# An antibody Fv against a glutathione S-transferase N-terminal domain

The target is a Neisseriaceae protein containing a glutathione S-transferase N-terminal domain. The site comprises a helical surface bearing both hydrophobic and acidic side chains, the neighbouring strands, and the loops between them. Structures and outcomes alike come from computation, so nothing said here about binding has been measured.

Target sequence: MKDFTLYTVPQSRGGMVLWMLEECGADYDTVVLSYDSVKSLDYLAVNPMGKVPALKHRGQVLTESAAIVTYLAEQFPEKNLIPAVGSEERGQYYR

Starting Fv: VH: QVQLQQPGAELVKPGASVKLSCKASGYTFTNSGMHWVKQRPGRGLEWIGRIFPRSGVTAYNEKFKSKATLTVDKPSSTAYMALSSLTSADSAVYYCARRAFFDVNAMDYWGQGTTLTVSS VL: QAVVTQESALTTSPGETVTLTCRSSTGAVTVVNGANWVQEKPDHLFTGLIGGTSYRIPGVPARFSGSLIGDKAALTITGGQTEDEAIYFCALKYSKVWVFGGGTKLTVL

Here is the predicted structure of the unmutated complex.
């Protein structure tokens, strides 16, 4: 039913993808994993490389945060998104 | 420090409208979403909706779609919730709560709430 | 509309471990529901504790932890303290909307 599913861990580059999905008003689910659970059989069935972030859309699983950001910008061209591709921000805003 | 400032109280008459404010400081206002939550004694908390200040994208609890309108004023870093056609059922404490930036979807910082009294 | 259910009240003692639960009427709670836990102290003082099921918000004491236990989200307070006496709310995300539970009044005697 959801257009997108994001697989991520806290305080990772997946937070940028989540931010974009929200700013776009996208219909999405988020699966928050731990670094231990990215190696689980359940997650490896989704993404054999065991990496996050991963974005599932229309049966495709996209990896690598920069590629995912570019893909989302293309899916929502009317939103005129300016991706934070060059930003190396981490969980600094929690302080 | 992150702070969300809300007026302490509002007194309004039935049938009127009110616009409640939530002034944010200590962070970049356009980087984080803002939730609005209603609390009545004995009825717990009700999520009203959420707005992302940069895009203006909103989501509402269906129960509140015809009652509440969420807006922001970016220059003043202030979120607003307008409540229309007030009745005694709207008497409650209303909170704003920040959506954590750039990470998990968490309601990390809360305002102290505005007590709205709807009375003749 | 989903209904989120919590224990109405629980009692514990200083030093004890207590677990609060959060149940969804729609089925098992999963990580997709992004469970949040918030604490209400007098006088309308709300503080976020947990988001994303298990992520402890910075500044929250380490005795608070979030998890999934069976079909429910859970907040565990390991070695509870007298200042932990409060009302605890969970919230679950369904698509773009959130639903709060009724809250659990925790008494620490």
């Amino acid at each position: 039913m959801k257009d997108f599913t994001l697989y991520t861990v806290p305080q990772s580059r997946g937070g940028m993808v989540l931010w974009m999905l929200e700013e776009c008003g996208a219909d999405y689910d988020t699966v928050v994993l731990s670094y231990d659970s990215v190696k689980s059989l359940d997650y490896l069935a989704v993404n054999p490389m065991g990496k996050v972030p991963a974005l599932k859309h229309r049966g495709q699983v996209l990896t690598e945060s920069a590629a995912i950001v570019t893909y989302l910008a293309e899916q929502f061209p009317e939103k005129n998104l300016i991706p934070a591709v060059g930003s190396e921000e981490r969980g600094q805003y929690y302080r | 420090q992150v702070q969300l400032q809300q007026p302490g109280a509002e007194l309004v008459k039935p049938g009127a409208s009110v616009k409640l404010s939530c002034k944010a400081s200590g962070y970049t206002f356009t980087n984080s979403g803002m939730h609005w939550v209603k609390q009545r004694p004995g009825r717990g908390l009700e999520w009203i909706g959420r707005i992302f200040p940069r895009s203006g994208v909103t989501a509402y609890n269906e129960k509140f779609k015809s009652k509440a309108t969420l807006t922001v004023d970016k220059p003043s870093s202030t979120a607003y919730m307008a409540l229309s056609s007030l009745t005694s059922a709207d008497s409650a404490v209303y909170y704003c709560a920040r959506r954590a930036f750039f990470d998990v979807n968490a309601m990390d910082y809360w305002g102290q709430g505005t007590t709205l009294t709807v009375s003749s | 509309q989903a209904v989120v259910t919590q224990e109405s009240a629980l009692t514990t003692s200083p030093g004890e471990t207590v677990t609060l639960t959060c149940r969804s009427s729609t089925g098992a709670v999963t990580v997709v529901n992004g469970a949040n836990w918030v604490q209400e102290k007098p006088d309308h003082l709300f503080t976020g504790l947990i988001g994303g099921t298990s992520y402890r918000i910075p500044g929250v004491p380490a005795r608070f932890s979030g998890s999934l236990i069976g079909d429910k989200a859970a907040l565990t307070i390991t070695g509870g303290q007298t200042e932990d006496e409060a009302i605890y709310f969970c919230a679950l995300k369904y698509s773009k909307v959130w639903v709060f539970g009724g809250g659990t009044k925790l008494t620490v005697l």

Numbering is sequential along each chain and follows no antibody scheme. Each candidate is compared with the parent, the best design up to that point.

## The target's strands and adjoining loop

The first candidate combines heavy-chain V to L at position 104 with light-chain Y to P at position 55, and is predicted to destabilize the complex greatly. In the parent, heavy-chain V104 rests against target P10 and V32, while light-chain Y55 covers target P10 and Q11 and hydrogen-bonds to Q11. Proline cannot donate that bond, but the candidate has no reliable pose, so neither mutation can be blamed.

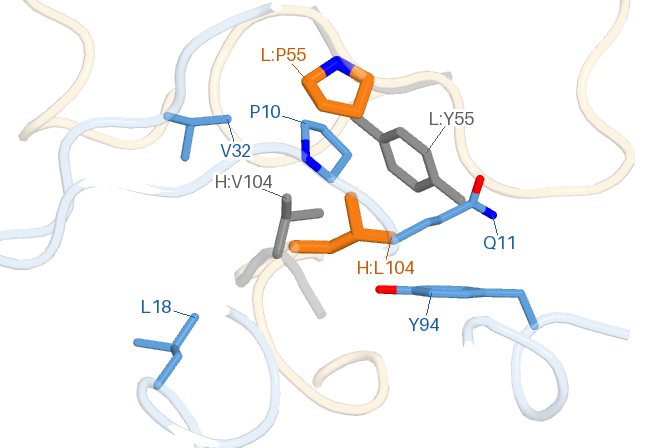
Heavy-chain V to L at position 104 and light-chain Y to P at position 55 are overlaid on the parent's pose near target P10, Q11 and V32, with old side chains gray, new ones orange and target residues blue. The close-ups each come from a single predicted structure, whose polar contacts are dashed; the text follows the consensus of the predictions, so the two can differ.

With light-chain V to T at position 31 and V to S at position 32, the binder is expected to bind better. The CDR-L1 valines only packed against target V31 and D29. Light-chain T31 now hydrogen-bonds to the target T30 backbone and touches target V32, while light-chain S32 bonds to both D29 and the T30 backbone. Small hydroxyl side chains seem to suit this strand's exposed polar groups. Elsewhere, heavy-chain R50 replaces heavy-chain R99 in a salt bridge to target E22. This candidate becomes the parent.

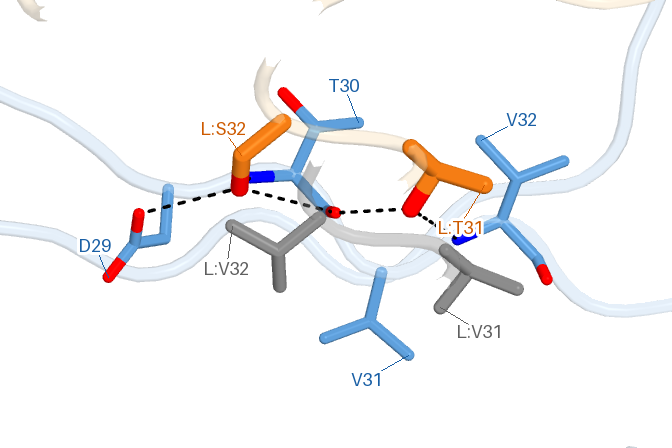
Light-chain V to T at position 31 and V to S at position 32 are shown beside target D29, T30, V31 and V32.

## The acidic helix and the strand edge

Heavy-chain S to K at position 55 with D to Y at position 103 makes for a much worse predicted binder. The parent's heavy-chain S55 hydrogen-bonds to the side chain and backbone of target E23, whereas heavy-chain D103 only grazes the surface around target Q11 and G15. Lysine complements glutamate in charge but may be too long to reproduce serine's bonds. No dependable pose is available to check this.

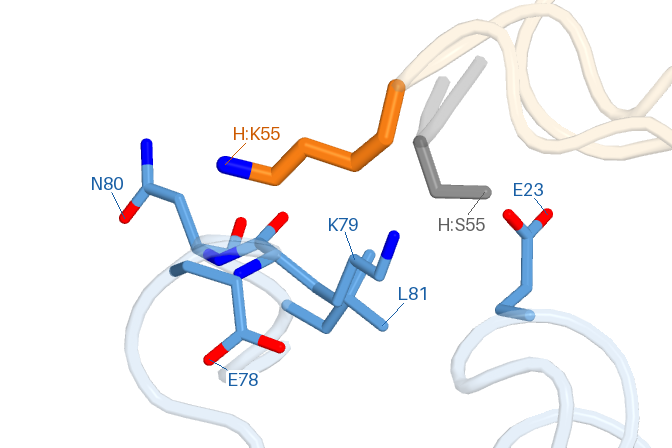
Heavy-chain S to K at position 55 is overlaid on the parent's pose near target E23, K79 and L81.

Once heavy-chain N to S at position 31 and light-chain S to Q at position 32 are introduced, the modelled binder becomes far weaker. Heavy-chain N31 bonds to target W19 through its backbone, which serine could in principle also do. Glutamine may overreach the short bonds that light-chain S32 makes to target D29 and T30, though the pose is too uncertain to confirm it.

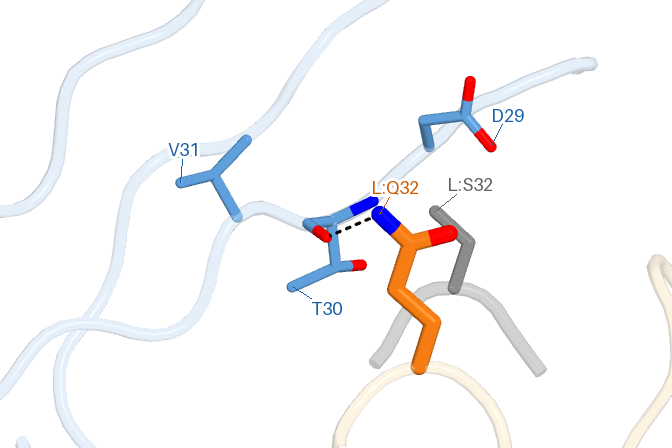
Light-chain S to Q at position 32 is shown with target D29, T30 and V31.

Heavy-chain R to M at position 99 with light-chain S to Y at position 32 is computed to destabilize the complex severely. Heavy-chain R99 only brushes target L18, W19 and E22. Tyrosine retains a hydroxyl but carries it on a bulky ring, probably ill suited to serine's place against the target strand. Again, no trustworthy pose emerges.

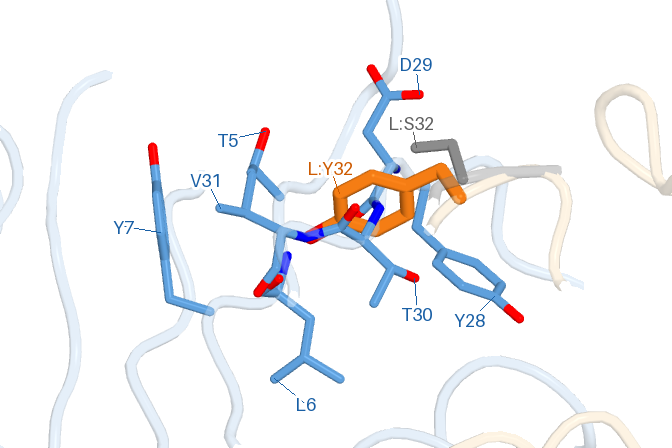
Light-chain S to Y at position 32 is overlaid on the parent's pose near target Y28, D29, T30 and V31.

With heavy-chain R to H at position 54 and S to A at position 55, predicted binding ends up much worse. Heavy-chain R54 lies loosely against target W19, E23 and L81. Alanine is small but lacks the hydroxyl that serine offers target E23, suggesting that size alone is insufficient. The unresolved pose and the second mutation leave this tentative.

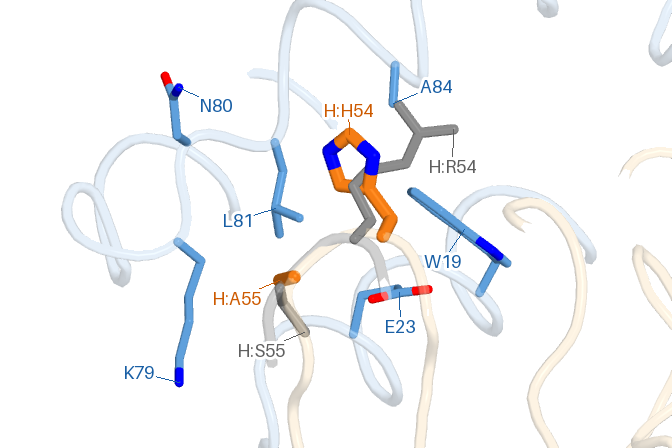
Heavy-chain R to H at position 54 and S to A at position 55 are shown near target W19, E23 and L81.

## The surface around target E22

Heavy-chain N to W at position 105 with light-chain S to N at position 95 makes for a worse binder in the model. Heavy-chain N105 touched target E22 and bonded to Y28, whereas tryptophan lies against L18 and T30 and bonds to E22. At light-chain position 95, a hydrogen bond moves from target D27 to K2. The large indole may disturb its neighbours, since light-chain T31 loses its bond to target T30 and the E22 salt bridge returns from heavy-chain R50 to R99.

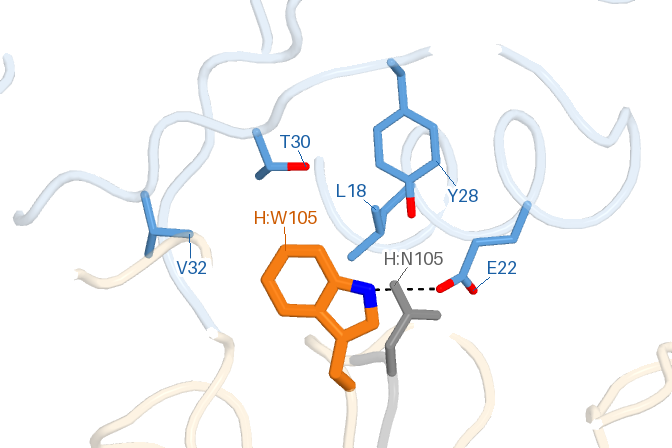
Heavy-chain N to W at position 105 is shown among target L18, E22, Y28 and T30.

Once heavy-chain F to I at position 101 and light-chain K to M at position 93 are introduced, the binder is predicted to be far weaker, with no credible pose. Heavy-chain F101 had rested on target E89, and light-chain K93 formed a salt bridge with target E22. Methionine cannot balance that carboxylate, which is a plausible cost, although the loss of the aromatic ring may also matter.

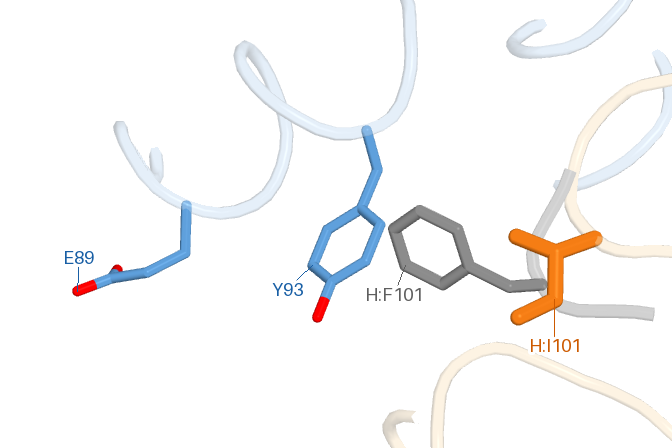
Heavy-chain F to I at position 101 is shown with target E89 and Y93.

Heavy-chain S to R at position 55 with R to L at position 99 is expected to destabilize the complex greatly. Leucine replaces a side chain with only glancing contacts, while arginine replaces the serine bonded to target E23. The pose is undetermined, but the result agrees with the lysine and alanine candidates in suggesting a need for a short hydroxyl at position 55.

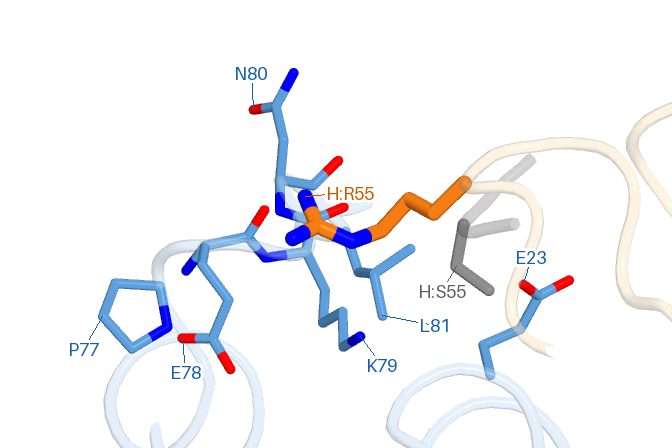
Heavy-chain S to R at position 55 is overlaid on the parent's pose near target E23, E78 and K79.

With heavy-chain R to H at position 99 and V to L at position 104, computed binding improves. Heavy-chain H99 makes no consistent contact. Where valine only skimmed target L18, the longer leucine reaches P10 and V32, probably filling that hydrophobic patch better. The pose shifts, and heavy-chain R54 gains target V85 and a salt bridge to E88, while heavy-chain R50 loses its bridge to E22. The leucine also appeared in the first candidate, so context evidently matters. Both mutations pass into the new parent.

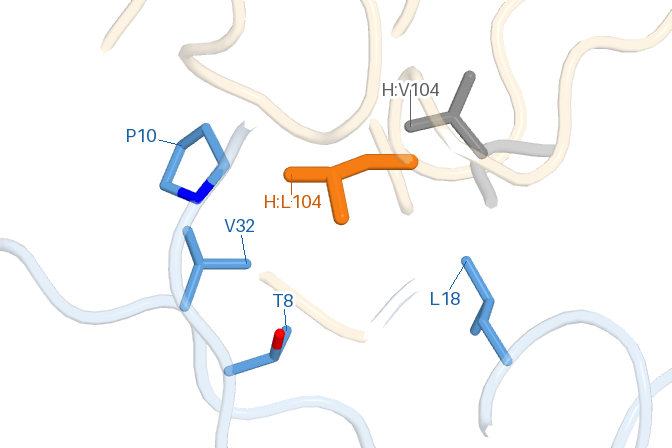
Heavy-chain V to L at position 104 is shown with target T8, P10, L18 and V32.

## Target Q11 and the neighbouring helix

Heavy-chain F to L at position 102 with light-chain T to V at position 31 makes for a far worse predicted binder. The phenylalanine spanned target G15, M16, W19 and Y93, whereas leucine engages Q11 instead, partly through its backbone. Valine lacks threonine's hydroxyl and loses the bond to target T30, as does the adjacent light-chain S32. Two separate parts of the interface thus appear to loosen.

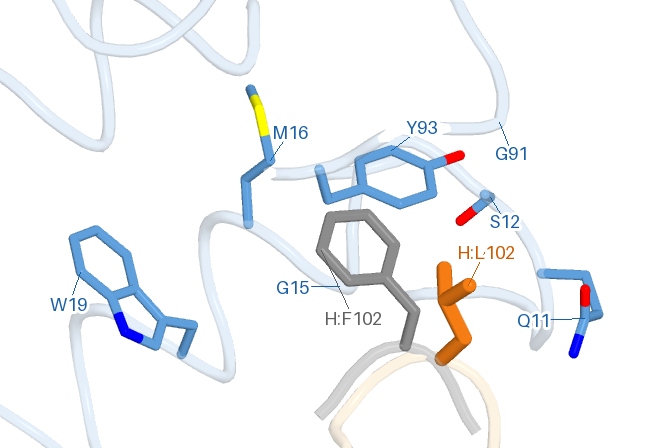
Heavy-chain F to L at position 102 is shown among target Q11, G15, M16, W19 and Y93.

Once light-chain Y to N at position 55 and K to H at position 96 are introduced, the modelled binder becomes weaker. Asparagine still touches target Q11 but loses tyrosine's hydrogen bond and its contact with P10. Histidine extends lysine's contact with target G25 to E22, A26 and Y28. These gains apparently fail to offset a shifted pose in which heavy-chain R54 leaves target V85 and E88.

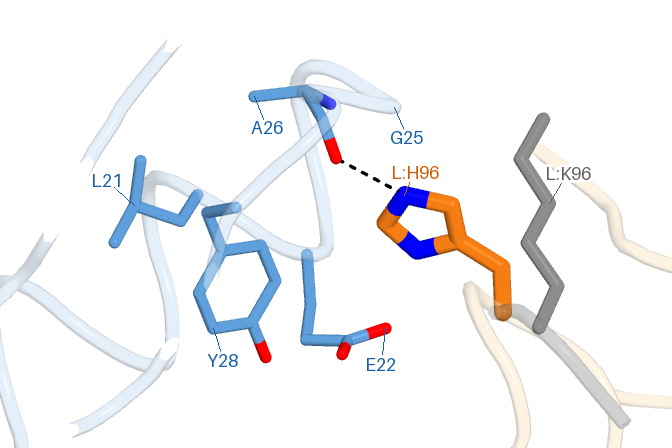
Light-chain K to H at position 96 is shown beside target E22, G25, A26 and Y28.

Heavy-chain F to L at position 102, now with light-chain S to T at position 54, is predicted to destabilize the complex. Both serine and threonine merely graze target V32. Leucine again trades the helical surface for backbone bonding to target Q11, and heavy-chain R54 loses its salt bridge. The repeated pattern suggests that the shallow surface over target G15 prefers a broad ring.

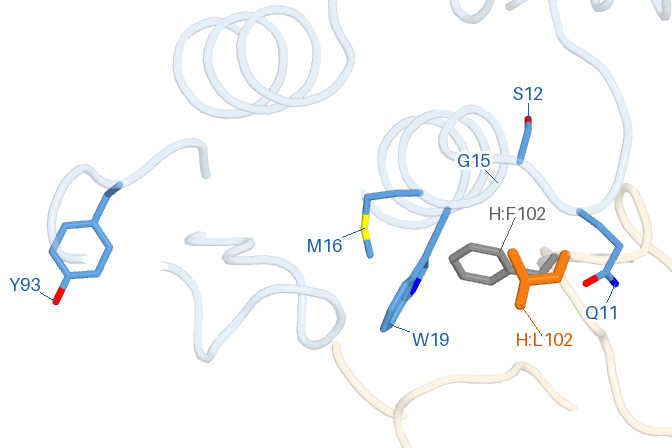
Heavy-chain F to L at position 102 is shown with target Q11, S12, G15, M16 and W19.

With heavy-chain F to I at position 52 and light-chain Y to L at position 55, the binder is expected to bind much worse. Isoleucine keeps phenylalanine's contacts with target E22 and E23, but leucine abandons target P10 and Q11 for Y93. The pose moves and the salt bridge to target E88 disappears. Losing the hold on the P10 loop may contribute.

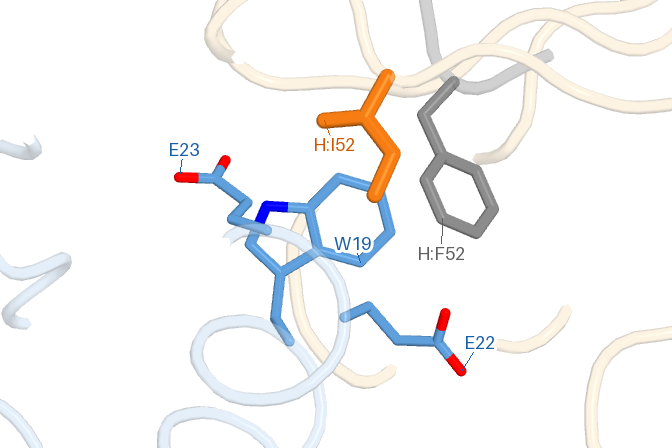
Heavy-chain F to I at position 52 is shown against target W19, E22 and E23.

Light-chain Y to P at position 55 with S to N at position 95 makes for a better predicted binder. Proline gives up tyrosine's hydrogen bond but keeps contact with both target P10 and Q11, unlike asparagine or leucine. Light-chain N95 brushes target K2 and D27, where serine had no persistent contact. Heavy-chain F101, F102 and L104 gain contacts with target Y93, S12 and L18 respectively, suggesting that CDR-H3 seats more closely. Each mutation appeared earlier in a losing candidate, and the contacts do not fully explain the reversal. Both are retained.

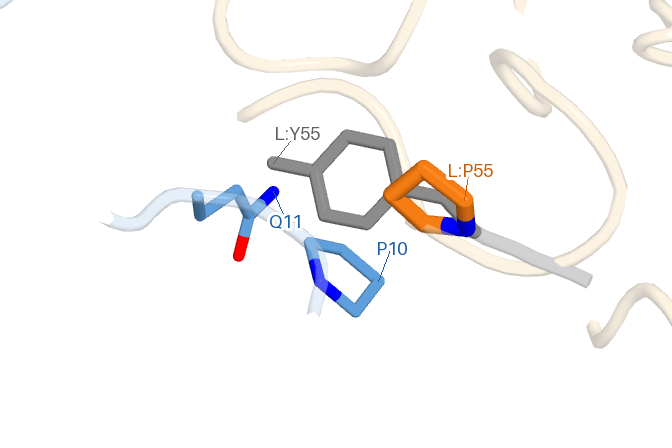
Light-chain Y to P at position 55 is shown against target P10 and Q11.

## The interface as a whole

This last candidate is the best overall, with a confidently modelled interface and far better predicted binding than the start. It carries heavy-chain H99 and L104 and light-chain T31, S32, P55 and N95.

Final Fv: VH: QVQLQQPGAELVKPGASVKLSCKASGYTFTNSGMHWVKQRPGRGLEWIGRIFPRSGVTAYNEKFKSKATLTVDKPSSTAYMALSSLTSADSAVYYCARHAFFDLNAMDYWGQGTTLTVSS VL: QAVVTQESALTTSPGETVTLTCRSSTGAVTTSNGANWVQEKPDHLFTGLIGGTSPRIPGVPARFSGSLIGDKAALTITGGQTEDEAIYFCALKYNKVWVFGGGTKLTVL

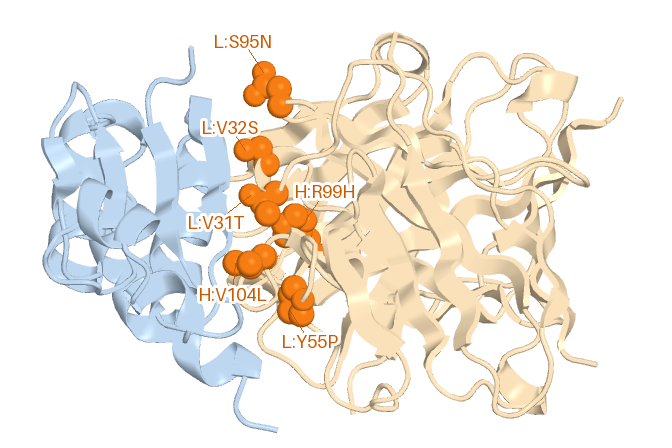
The final complex is shown with the target pale blue, the binder pale orange and the side chains that differ from the start as orange spheres.

The predictions favor a hydrophobic centre, with heavy-chain F102 over target G15, M16 and Y93, heavy-chain F101 against W19, and heavy-chain L104 among T8, P10, L18 and V32. Around it they favor small hydroxyl side chains at light-chain positions 31 and 32 for target D29 and T30, and at heavy-chain position 55 for target E23. Light-chain K93 supplies a positive charge for target E22, and light-chain position 55 appears to need a residue covering both P10 and Q11, with proline serving in the final context.

They disfavor bulk at light-chain position 32 and heavy-chain position 105, replacing the serine at heavy-chain position 55, removing the charge at light-chain position 93, and exchanging the CDR-H3 phenylalanines for aliphatic residues. Because every candidate carries two mutations, each preference remains an inference that depends on the surrounding sequence.